The target was the ribonuclease P protein component from Bacteria candidate phyla; the sequence used may be one domain of it.

Target sequence: MAKPVVDPLDSVMRRGRRVHRPGFSVYWLPLTVPLAPRIVVGQKVDKRATVRNLIRRRIRSVLSQAHLRGVGLVVVGRKPILELTFQQLKADLGRILQQIK
Starting binder, the first template: SLEEVLIELFYMVEDAEIMNLSDSMIVGMAENIIEQNGYKLLAKETLEKLAEAVKKMMEKPNPTDEEKEEVAREVAEEIVKELQ

Structure prediction before any mutation:
């Protein structure tokens, strides 16, 4: 009997550790299977797609600098993230990423 | 503490709405949060009260972090009284 296929993203959300900040949450789980980081910025953050895309790009920039390996990662943006400058986001998220590795 | 569990549940549900996660996923995430905080042995009634508190908070439009903390504290205190 074949076992159900478990989506690695589902594993990160269901079993992962969590860090919550007013502007975002980070979910992470050690994984042996490679998983590209997932960045979620929904319409509740801002209805304008250009703003959501800017926020996604800023988060991706910080994640790319962290050089994380062997971990599945999901970042979820919330509306207060709009109050952060890029440097503030980099400092806050970067600090969390440093503690993961 | 139960207050910390409720606060994590409030944030998790908010994130799950942003991600449009299924109810099954939300239940699984909630179970993990409770277990990771050392409440694996909680009675089913206590878990149902935690779930009800989260649902009630979700009915509030745009709750602030302070509102989440206040509700979490009130619910945790009530549950602790029932366990004594």
């Amino acid at each position: 009997m074949a076992k159900p296929v478990v989506d690695p993203l589902d594993s990160v959300m269901r079993r992962g550790r969590r860090v919550h900040r007013p502007g975002f949450s980070v979910y992470w789980l050690p994984l042996t299977v490679p998983l590209a980081p997932r960045i979620v910025v929904g319409q509740k953050v801002d209805k304008r797609a250009t703003v959501r895309n800017l926020i996604r790009r800023r988060i991706r920039s910080v994640l790319s600098q962290a050089h994380l390996r062997g971990v599945g990662l999901v970042v979820v943006g919330r509306k207060p993230i709009l109050e952060l400058t890029f440097q503030q986001l980099k400092a806050d998220l970067g600090r969390i990423l440093q503690q993961i590795k | 503490s139960l207050e910390e569990v409720l606060i994590e549940l409030f944030y998790m549900v908010e994130d799950a709405e942003i991600m449009n996660l299924s109810d099954s996923m939300i239940v699984g995430m909630a179970e993990n949060i409770i277990e990771q905080n050392g409440y694996k042995l909680l009675a089913k009634e206590t878990l149902e009260k935690l779930a009800e508190a989260v649902k009630k908070m979700m009915e509030k439009p745009n709750p602030t972090d302070e509102e989440k903390e206040e509700v979490a504290r009130e619910v945790a205190e009530e549950i602790v009284k029932e366990l004594q």

Everything below was computed, not measured: the structures, and the effect of each sequence change on binding, were inferred from a structure prediction model's confidence in the interface.

The first mutant was D15F/I18M/L21Q, in the binder's first helix and the loop after it. In the template, Asp15 hydrogen-bonded to the target's Ser25 and Tyr27, formed a salt bridge with its Arg78 and touched its Val76. Ile18 lay against the target's Val76 and Arg78, and Leu21 made slight contact with its Met13. The mutant was a much poorer predicted binder, and the model gave no placement that could be trusted, so no new contacts can be described. Phe15 had no charge to offer Arg78, which may have mattered, but three mutations came together and none can be blamed alone. The template was unchanged.

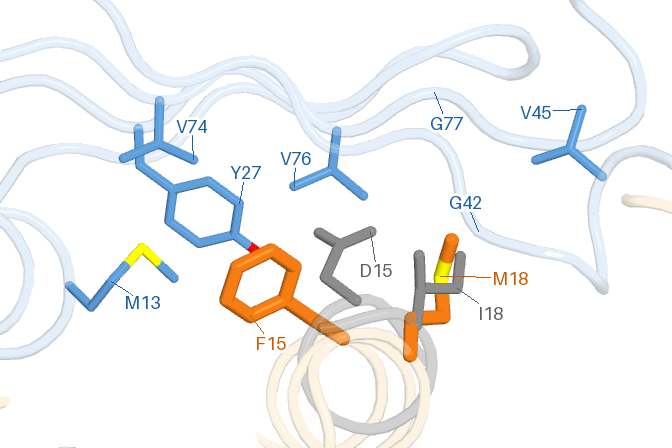
Close-up of D15F and I18M, with the old side chains in gray, the new ones in orange and the target's residues, among them Tyr27, Val74 and Val76, in blue. Only one of the repeated predictions is pictured each time, with dashes for its possible hydrogen bonds; the text goes by what most predictions agree on, which may be fewer bonds.

The next mutant, E14R/S24F/M25I, changed one residue in helix 1 and two in helix 2. The binder's Glu14 formed a salt bridge with the target's Arg78. Ser24 made a backbone hydrogen bond to the target's Arg14, and Met25 rested against the target's Asp10, Met13 and Arg14. This was a poorer predicted binder, and the template stayed. Arg14 of the binder still lay along the target's Arg78, but now with like charges close together, a probable part of the loss. Phe24 covered the target's Arg14, while Ile25 kept Asp10 and Arg14 but let go of Met13. Elsewhere, the binder's Asn32 and Gln36 each lost a hydrogen bond to the target's backbone, at Gly16 and Arg15 respectively. The three effects cannot be separated.

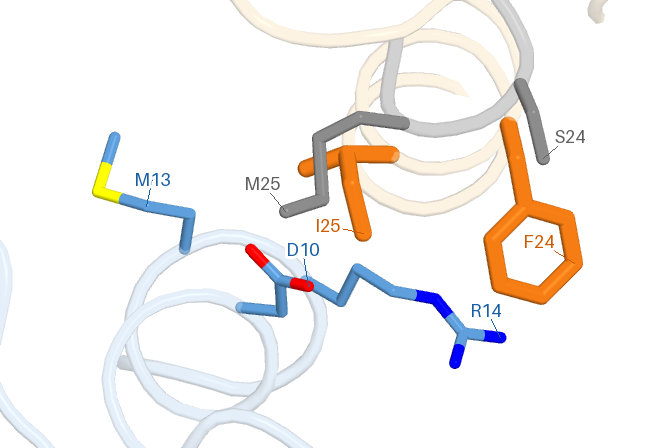
Close-up of S24F and M25I beside the target's Asp10, Met13 and Arg14.

E8D shortened an acidic side chain in helix 1. Glu8 had formed a salt bridge with the target's Arg18. The mutant was about as good a predicted binder as the template, which was kept. Asp8 held the salt bridge and added a hydrogen bond to the target's His20. Against that, two hydrogen bonds to the target's Arg14 disappeared, one from the backbone of the binder's Ser24 and one from Asn32 to the target's backbone. Gains and losses may simply have offset each other.

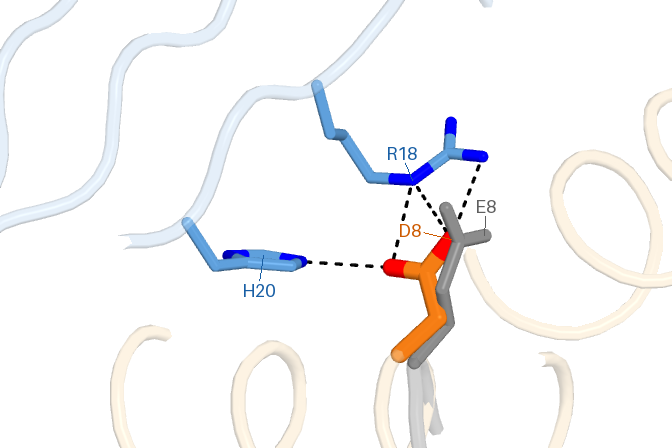
Close-up of E8D with the target's Arg18 and His20.

E8D came back in the mutant E8D/E17F/P63V. Glu17, near the end of helix 1, had formed a salt bridge with the target's Lys44, while Pro63, in the loop before helix 4, had no steady contact with the target. The combination was a better predicted binder and became the new template, so Asp8, Phe17 and Val63 were carried forward. Asp8 again paired with Arg18 and hydrogen-bonded to His20. Phe17 made only slight contact with Lys44, and Val63 touched nothing steadily. Around them, the binder's Met29 reached the target's Arg14, Met58 reached Lys44 and Asp65 reached Pro22, while Ser24 lost its backbone hydrogen bond to Arg14, Met29 left Tyr27 and Asn32 no longer lay against Arg14. Since E8D alone had made little difference, the gain probably needed E17F, P63V or both, but nothing here separates them.

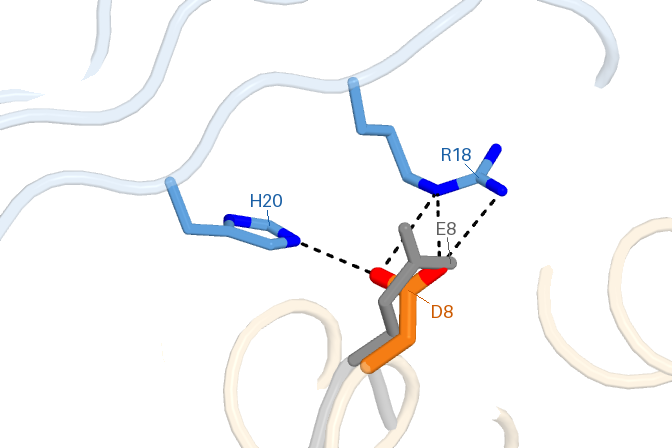
Close-up of E8D, from the mutant E8D/E17F/P63V, with the target's Arg18 and His20.

D15F was then tried by itself on the new template. Asp15 still held its hydrogen bonds to the target's Ser25 and Tyr27, its salt bridge with Arg78 and its contact with Val76. The mutant was a much poorer predicted binder, again without a reliable pose, and the template stood. With no other mutation present, the loss belonged to this position. The likely reason is that Phe, though large and aromatic, could replace neither the negative charge nor the hydrogen bonds of Asp.

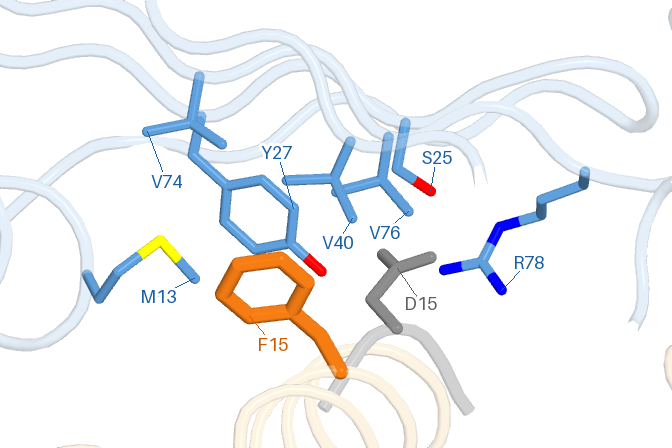
Close-up of D15F with surrounding target residues, including Ser25, Tyr27, Val76 and Arg78.

Y11H/E14Y/S24G altered two neighbors in helix 1 and one residue in helix 2. The binder's Tyr11 lay against the target's His20, Glu14 formed a salt bridge with Arg78, and Ser24 grazed Arg14. The mutant was a much poorer predicted binder and was set aside. His11 kept its place on His20, and Gly24 touched Arg14 as lightly as Ser had. Tyr14, however, made only slight contact with Arg78, and the salt bridge was gone. Losing that charge pair may have contributed, though the trial does not isolate it.

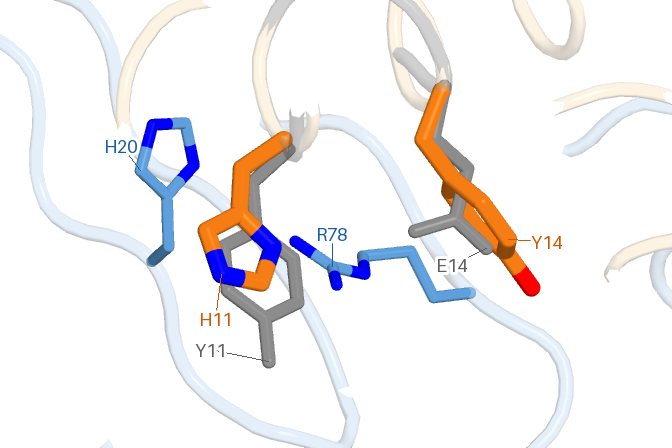
Close-up of Y11H and E14Y with the target's His20 and Arg78.

Y11R/E14A/Q36L returned to the same two helix 1 positions and added one in helix 2. Tyr11 and Glu14 had the contacts just described, with His20 and Arg78 of the target, and Gln36 lightly touched the target's Arg15 and Arg18. This mutant too was a much poorer predicted binder, and the template remained. The model found no dependable arrangement, so the new side chains' contacts are unknown. Together, the mutations added a positive charge and removed a negative one opposite a target surface rich in arginine, which plausibly hurt. How much each contributed cannot be told.

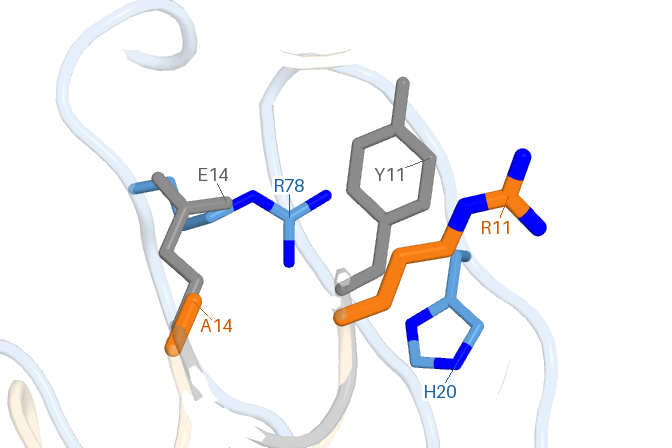
Close-up of Y11R and E14A with the target's His20 and Arg78.

M58T was a single mutation in helix 3, where the binder's Met58 lay along the target's Lys44. It gave a poorer predicted binder, and Met58 was retained. Thr58 had no steady contact with the target, although the binder's Asn32 regained contact with Arg14. The shorter side chain probably could not reach Lys44.

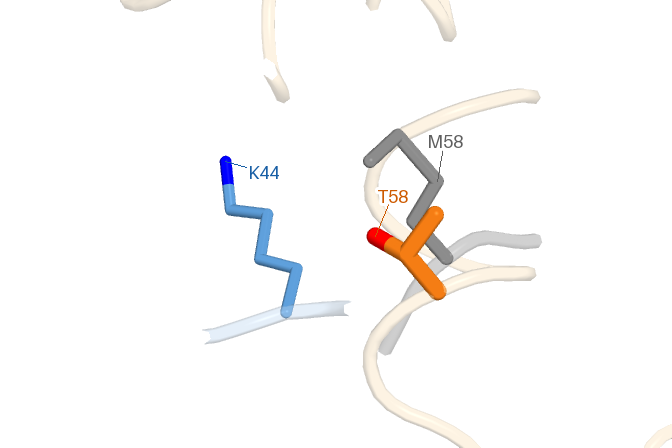
Close-up of M58T with the target's Lys44.

The mutant Y11N/D15W/D65L spanned helices 1 and 4. Tyr11 lay on the target's His20, Asp15 made its hydrogen bonds to Ser25 and Tyr27 and its salt bridge with Arg78, and Asp65, early in helix 4, touched the target's Pro22. The result was a much poorer predicted binder, with no pose worth interpreting, and the template was kept. Trp15, like Phe15 before it, lacked the negative charge that Asp offered Arg78. That fits the earlier result for D15F alone, but Y11N and D65L may also have done harm.

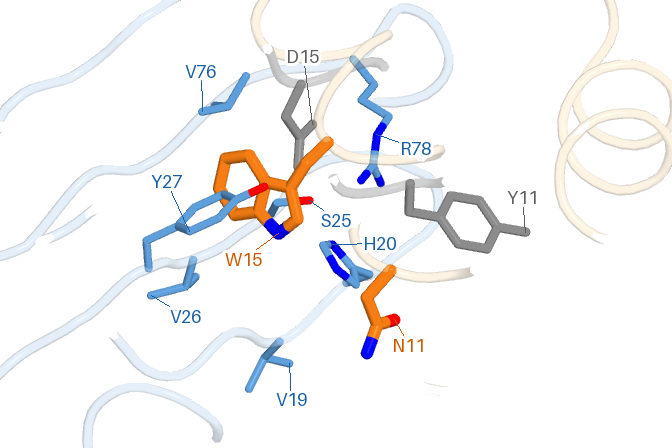
Close-up of Y11N and D15W, with the mutant laid onto the template's pose, near target residues including His20, Ser25, Tyr27 and Arg78.

A30M enlarged a small residue in helix 2 that had no steady contact with the target. The mutant was about equal to the template as a predicted binder, and Ala30 stayed. Met30 did not touch the target either. Elsewhere, the binder's Met12 gained contact with the target's Tyr27, and Asn32 lost its hydrogen bond to the backbone of Arg14. The extra bulk, lying away from the target, seems to have been tolerated without being useful.

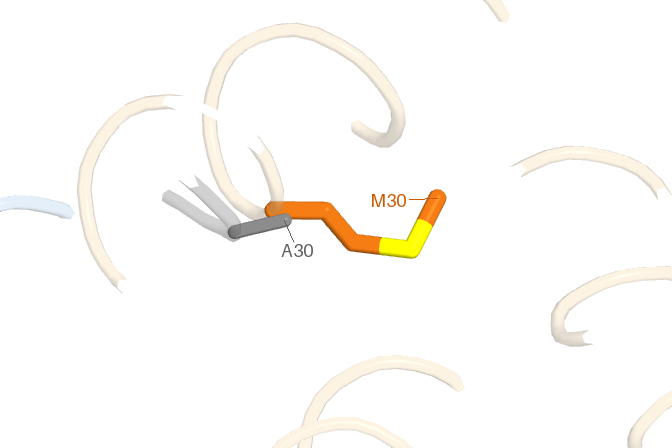
Close-up of A30M, where no target residue is close enough to be drawn.

M25V tested another position in helix 2. Met25 of the binder rested on the target's Asp10 and Arg14. The mutant was a poorer predicted binder, so Met25 was kept. Val25 only skimmed the same two residues, and a new contact between the binder's Met12 and the target's Arg18 did not make up the difference. Val is shorter than Met and probably covered less of this surface.

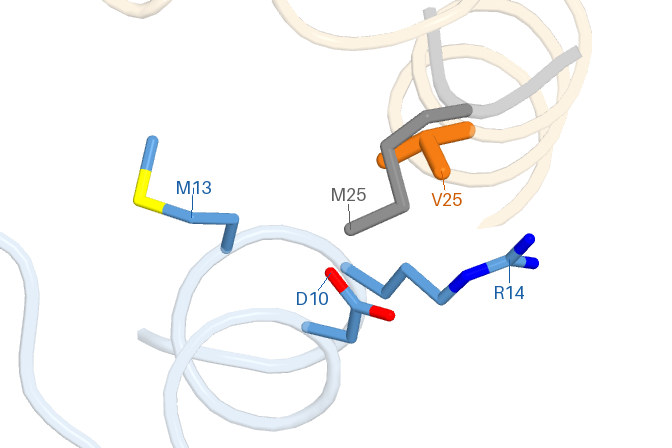
Close-up of M25V with the target's Asp10, Met13 and Arg14.

L42D replaced a hydrophobic residue with an acidic one in the loop between helices 2 and 3. Leu42 had no steady contact with the target. The mutant was a better predicted binder and became the template, carrying Asp42 forward. Asp42 made no steady contact either, and no other listed contact changed. The contacts therefore do not explain the improvement.

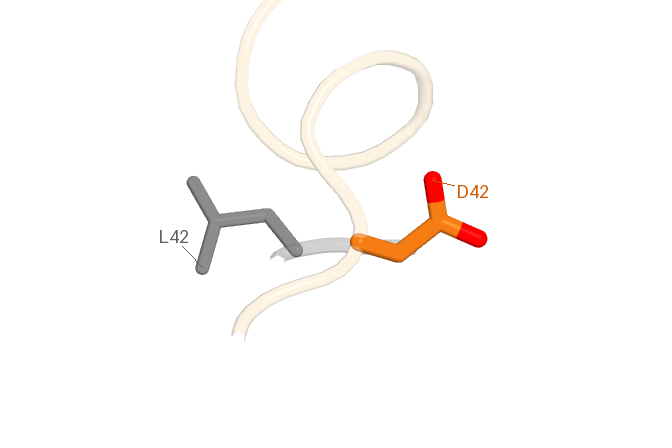
Close-up of L42D, where no target residue is close enough to be drawn.

M19L exchanged one hydrophobic residue for another at the end of helix 1. The binder's Met19 sat against Met13, Val40 and Val76 of the target. The mutant was a much poorer predicted binder, and Met19 was retained. Yet Leu19 touched the same three target residues. The contacts give no reason for so large a drop.

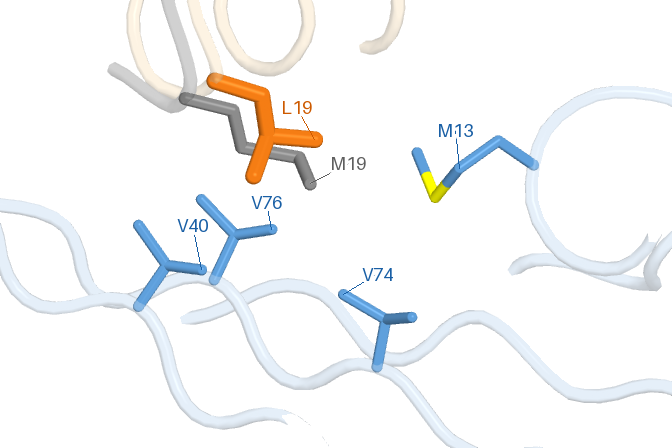
Close-up of M19L with the target's Met13, Val40, Val74 and Val76.

K68E reversed a charge in helix 4, where the binder's Lys68 sat close to the target's Arg78, like charge near like. The mutant was a better predicted binder and became the template, so Glu68 was carried forward. Glu68 formed a salt bridge with Arg78 and also touched the target's Pro80. Ile18 gained contact with Val45, Met19 with Val74, and Met58 a backbone hydrogen bond to Lys79, while the binder's Glu14 gave up its salt bridge with Arg78. Replacing repulsion with attraction is the likely reason for the gain.

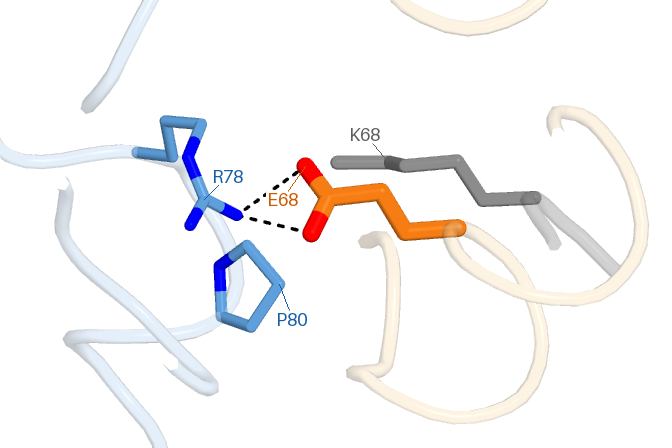
Close-up of K68E with the target's Arg78 and Pro80.

M19I went back to the end of helix 1, on a template in which the binder's Met19 touched the target's Met13, Val40, Val74 and Val76. The mutant was roughly level with the template as a predicted binder, which was not replaced. Ile19 kept all of those contacts except Val74. Two hydrogen bonds were also lost, from the binder's Asn20 to Lys44 and from Asn32 to the backbone of Arg14. The hydrophobic character of the side chain was preserved, which may be why little changed, but the sharp drop with the equally hydrophobic Leu19, on the earlier template, remains unexplained.

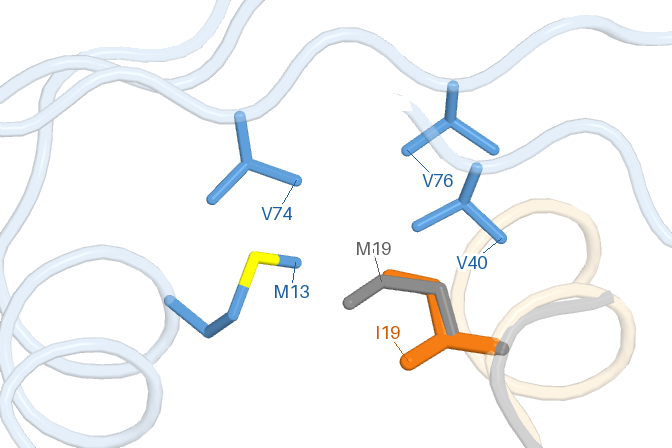
Close-up of M19I with the target's Met13, Val40, Val74 and Val76.

S24D placed an acidic residue at the start of helix 2, where Ser24 now had no steady contact with the target. The mutant was neither clearly better nor clearly worse as a predicted binder, and Ser24 stayed. Asp24 only grazed the target's Arg14, with no salt bridge between them. Opposite charge seems to have counted for little without a closer approach.

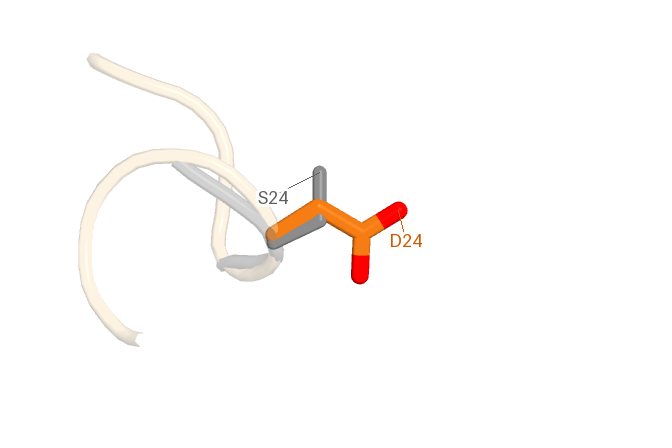
Close-up of S24D, where no target residue is close enough to be drawn.

D65W put a large aromatic residue early in helix 4. The binder's Asp65 touched the target's Pro22 and made a backbone hydrogen bond to Glu83. The mutant was a predicted binder of about the same quality, and the template was kept. Trp65 covered both Pro22 and Pro80, but the backbone hydrogen bond to Glu83 was lost. The added nonpolar contact may have paid for the missing hydrogen bond and no more.

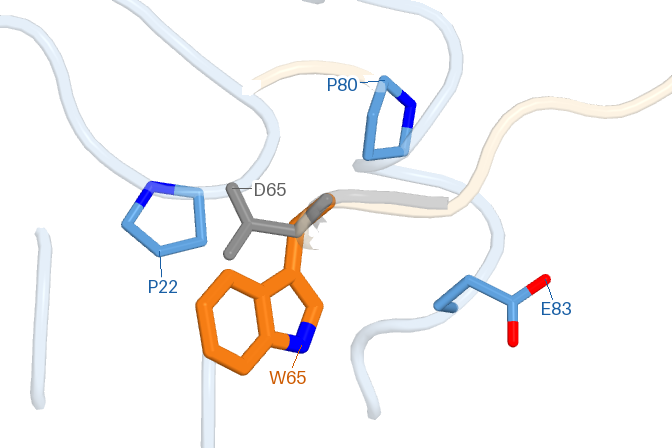
Close-up of D65W with the target's Pro22, Pro80 and Glu83.

M58Q revisited helix 3, where the binder's Met58 lay along the target's Lys44 and its backbone hydrogen-bonded to Lys79. The mutant was on a par with the template as a predicted binder, and Met58 remained. Gln58 kept both interactions, although two hydrogen bonds to Lys44 were lost nearby, from the backbone of the binder's Phe17 and from Asn20. Gln is about as long as Met, which probably let it reach Lys44 where Thr had not.

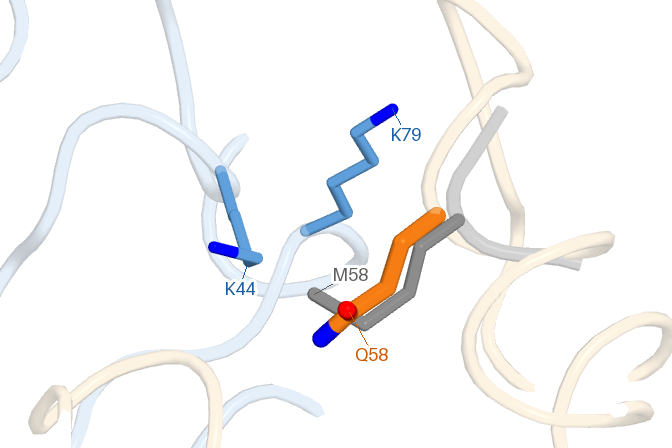
Close-up of M58Q with the target's Lys44 and Lys79.

E68A removed the acidic side chain in helix 4 that paired with the target's Arg78 and touched Pro80. The mutant was a much poorer predicted binder, and Glu68 was kept. Ala68 made no steady contact with the target. The binder's Glu14 took up a salt bridge with Arg78 again, but contacts from Met19 to Val74, Val63 to Lys79 and Thr64 to Glu83 were lost. Most likely Ala, small and uncharged, could not do the work of Glu here, and Glu14 did not compensate.

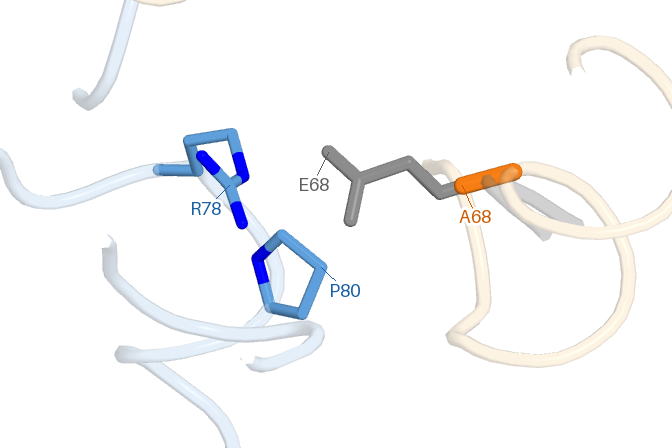
Close-up of E68A with the target's Arg78 and Pro80.

The best design was therefore the template that K68E had produced. It differed from the starting binder by E8D/E17F/L42D/P63V/K68E and was a much better predicted binder than that start.

Best design: SLEEVLIDLFYMVEDAFIMNLSDSMIVGMAENIIEQNGYKLDAKETLEKLAEAVKKMMEKPNVTDEEEEEVAREVAEEIVKELQ

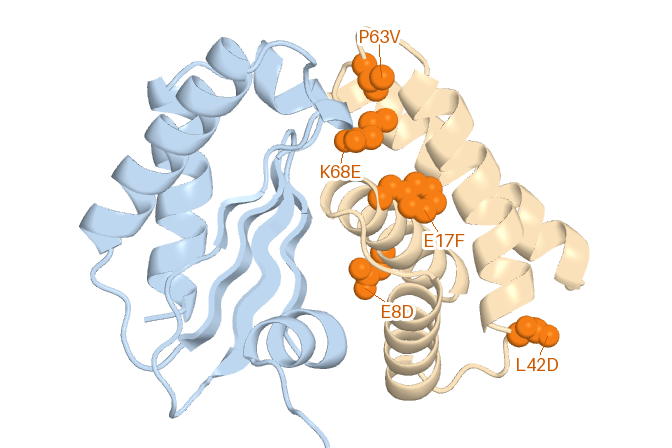
The whole complex of the best design, with the target in pale blue, the binder in pale orange and the side chains that differ from the start as orange spheres.

Taken together, the predictions favor a binder that meets this target's basic surface with well-placed acidic side chains. Position 15 is the clearest case: Asp there serves Ser25, Tyr27 and Arg78 of the target at once, and Phe alone was costly. Position 68 favors Glu, which pairs with Arg78; both Lys and Ala were poorer. At position 8, Glu and Asp were about equal, and either can pair with Arg18. Glu14 also faces Arg78, but its replacements were only tried in groups, and the best design does without its salt bridge, so its own value is uncertain.

Between these charges, the predictions favor nonpolar side chains long enough to reach the target. Met25 covers Asp10, Met13 and Arg14, and shortening it to Val was unfavorable. Position 58 needs length more than a purely nonpolar character: Met and Gln both reached Lys44, and Thr did not. Position 19 sits among Met13 and the target's valines, where Met and Ile were similar and Leu was much poorer for no visible reason. Tyr11 rests on His20 and Arg78, but it was never changed alone.

Other positions look more forgiving. Ser24 and Asp65 each accepted one single mutation with little effect, as did Ala30, which does not touch the target. Asp42 helped without touching it, and the shares of Phe17 and Val63 in their joint gain are unknown. What the predictions most advise against is losing the acid at 15 or 68, placing positive charge near the target's Arg78, and trimming the side chains at 25 and 58 that reach across its surface.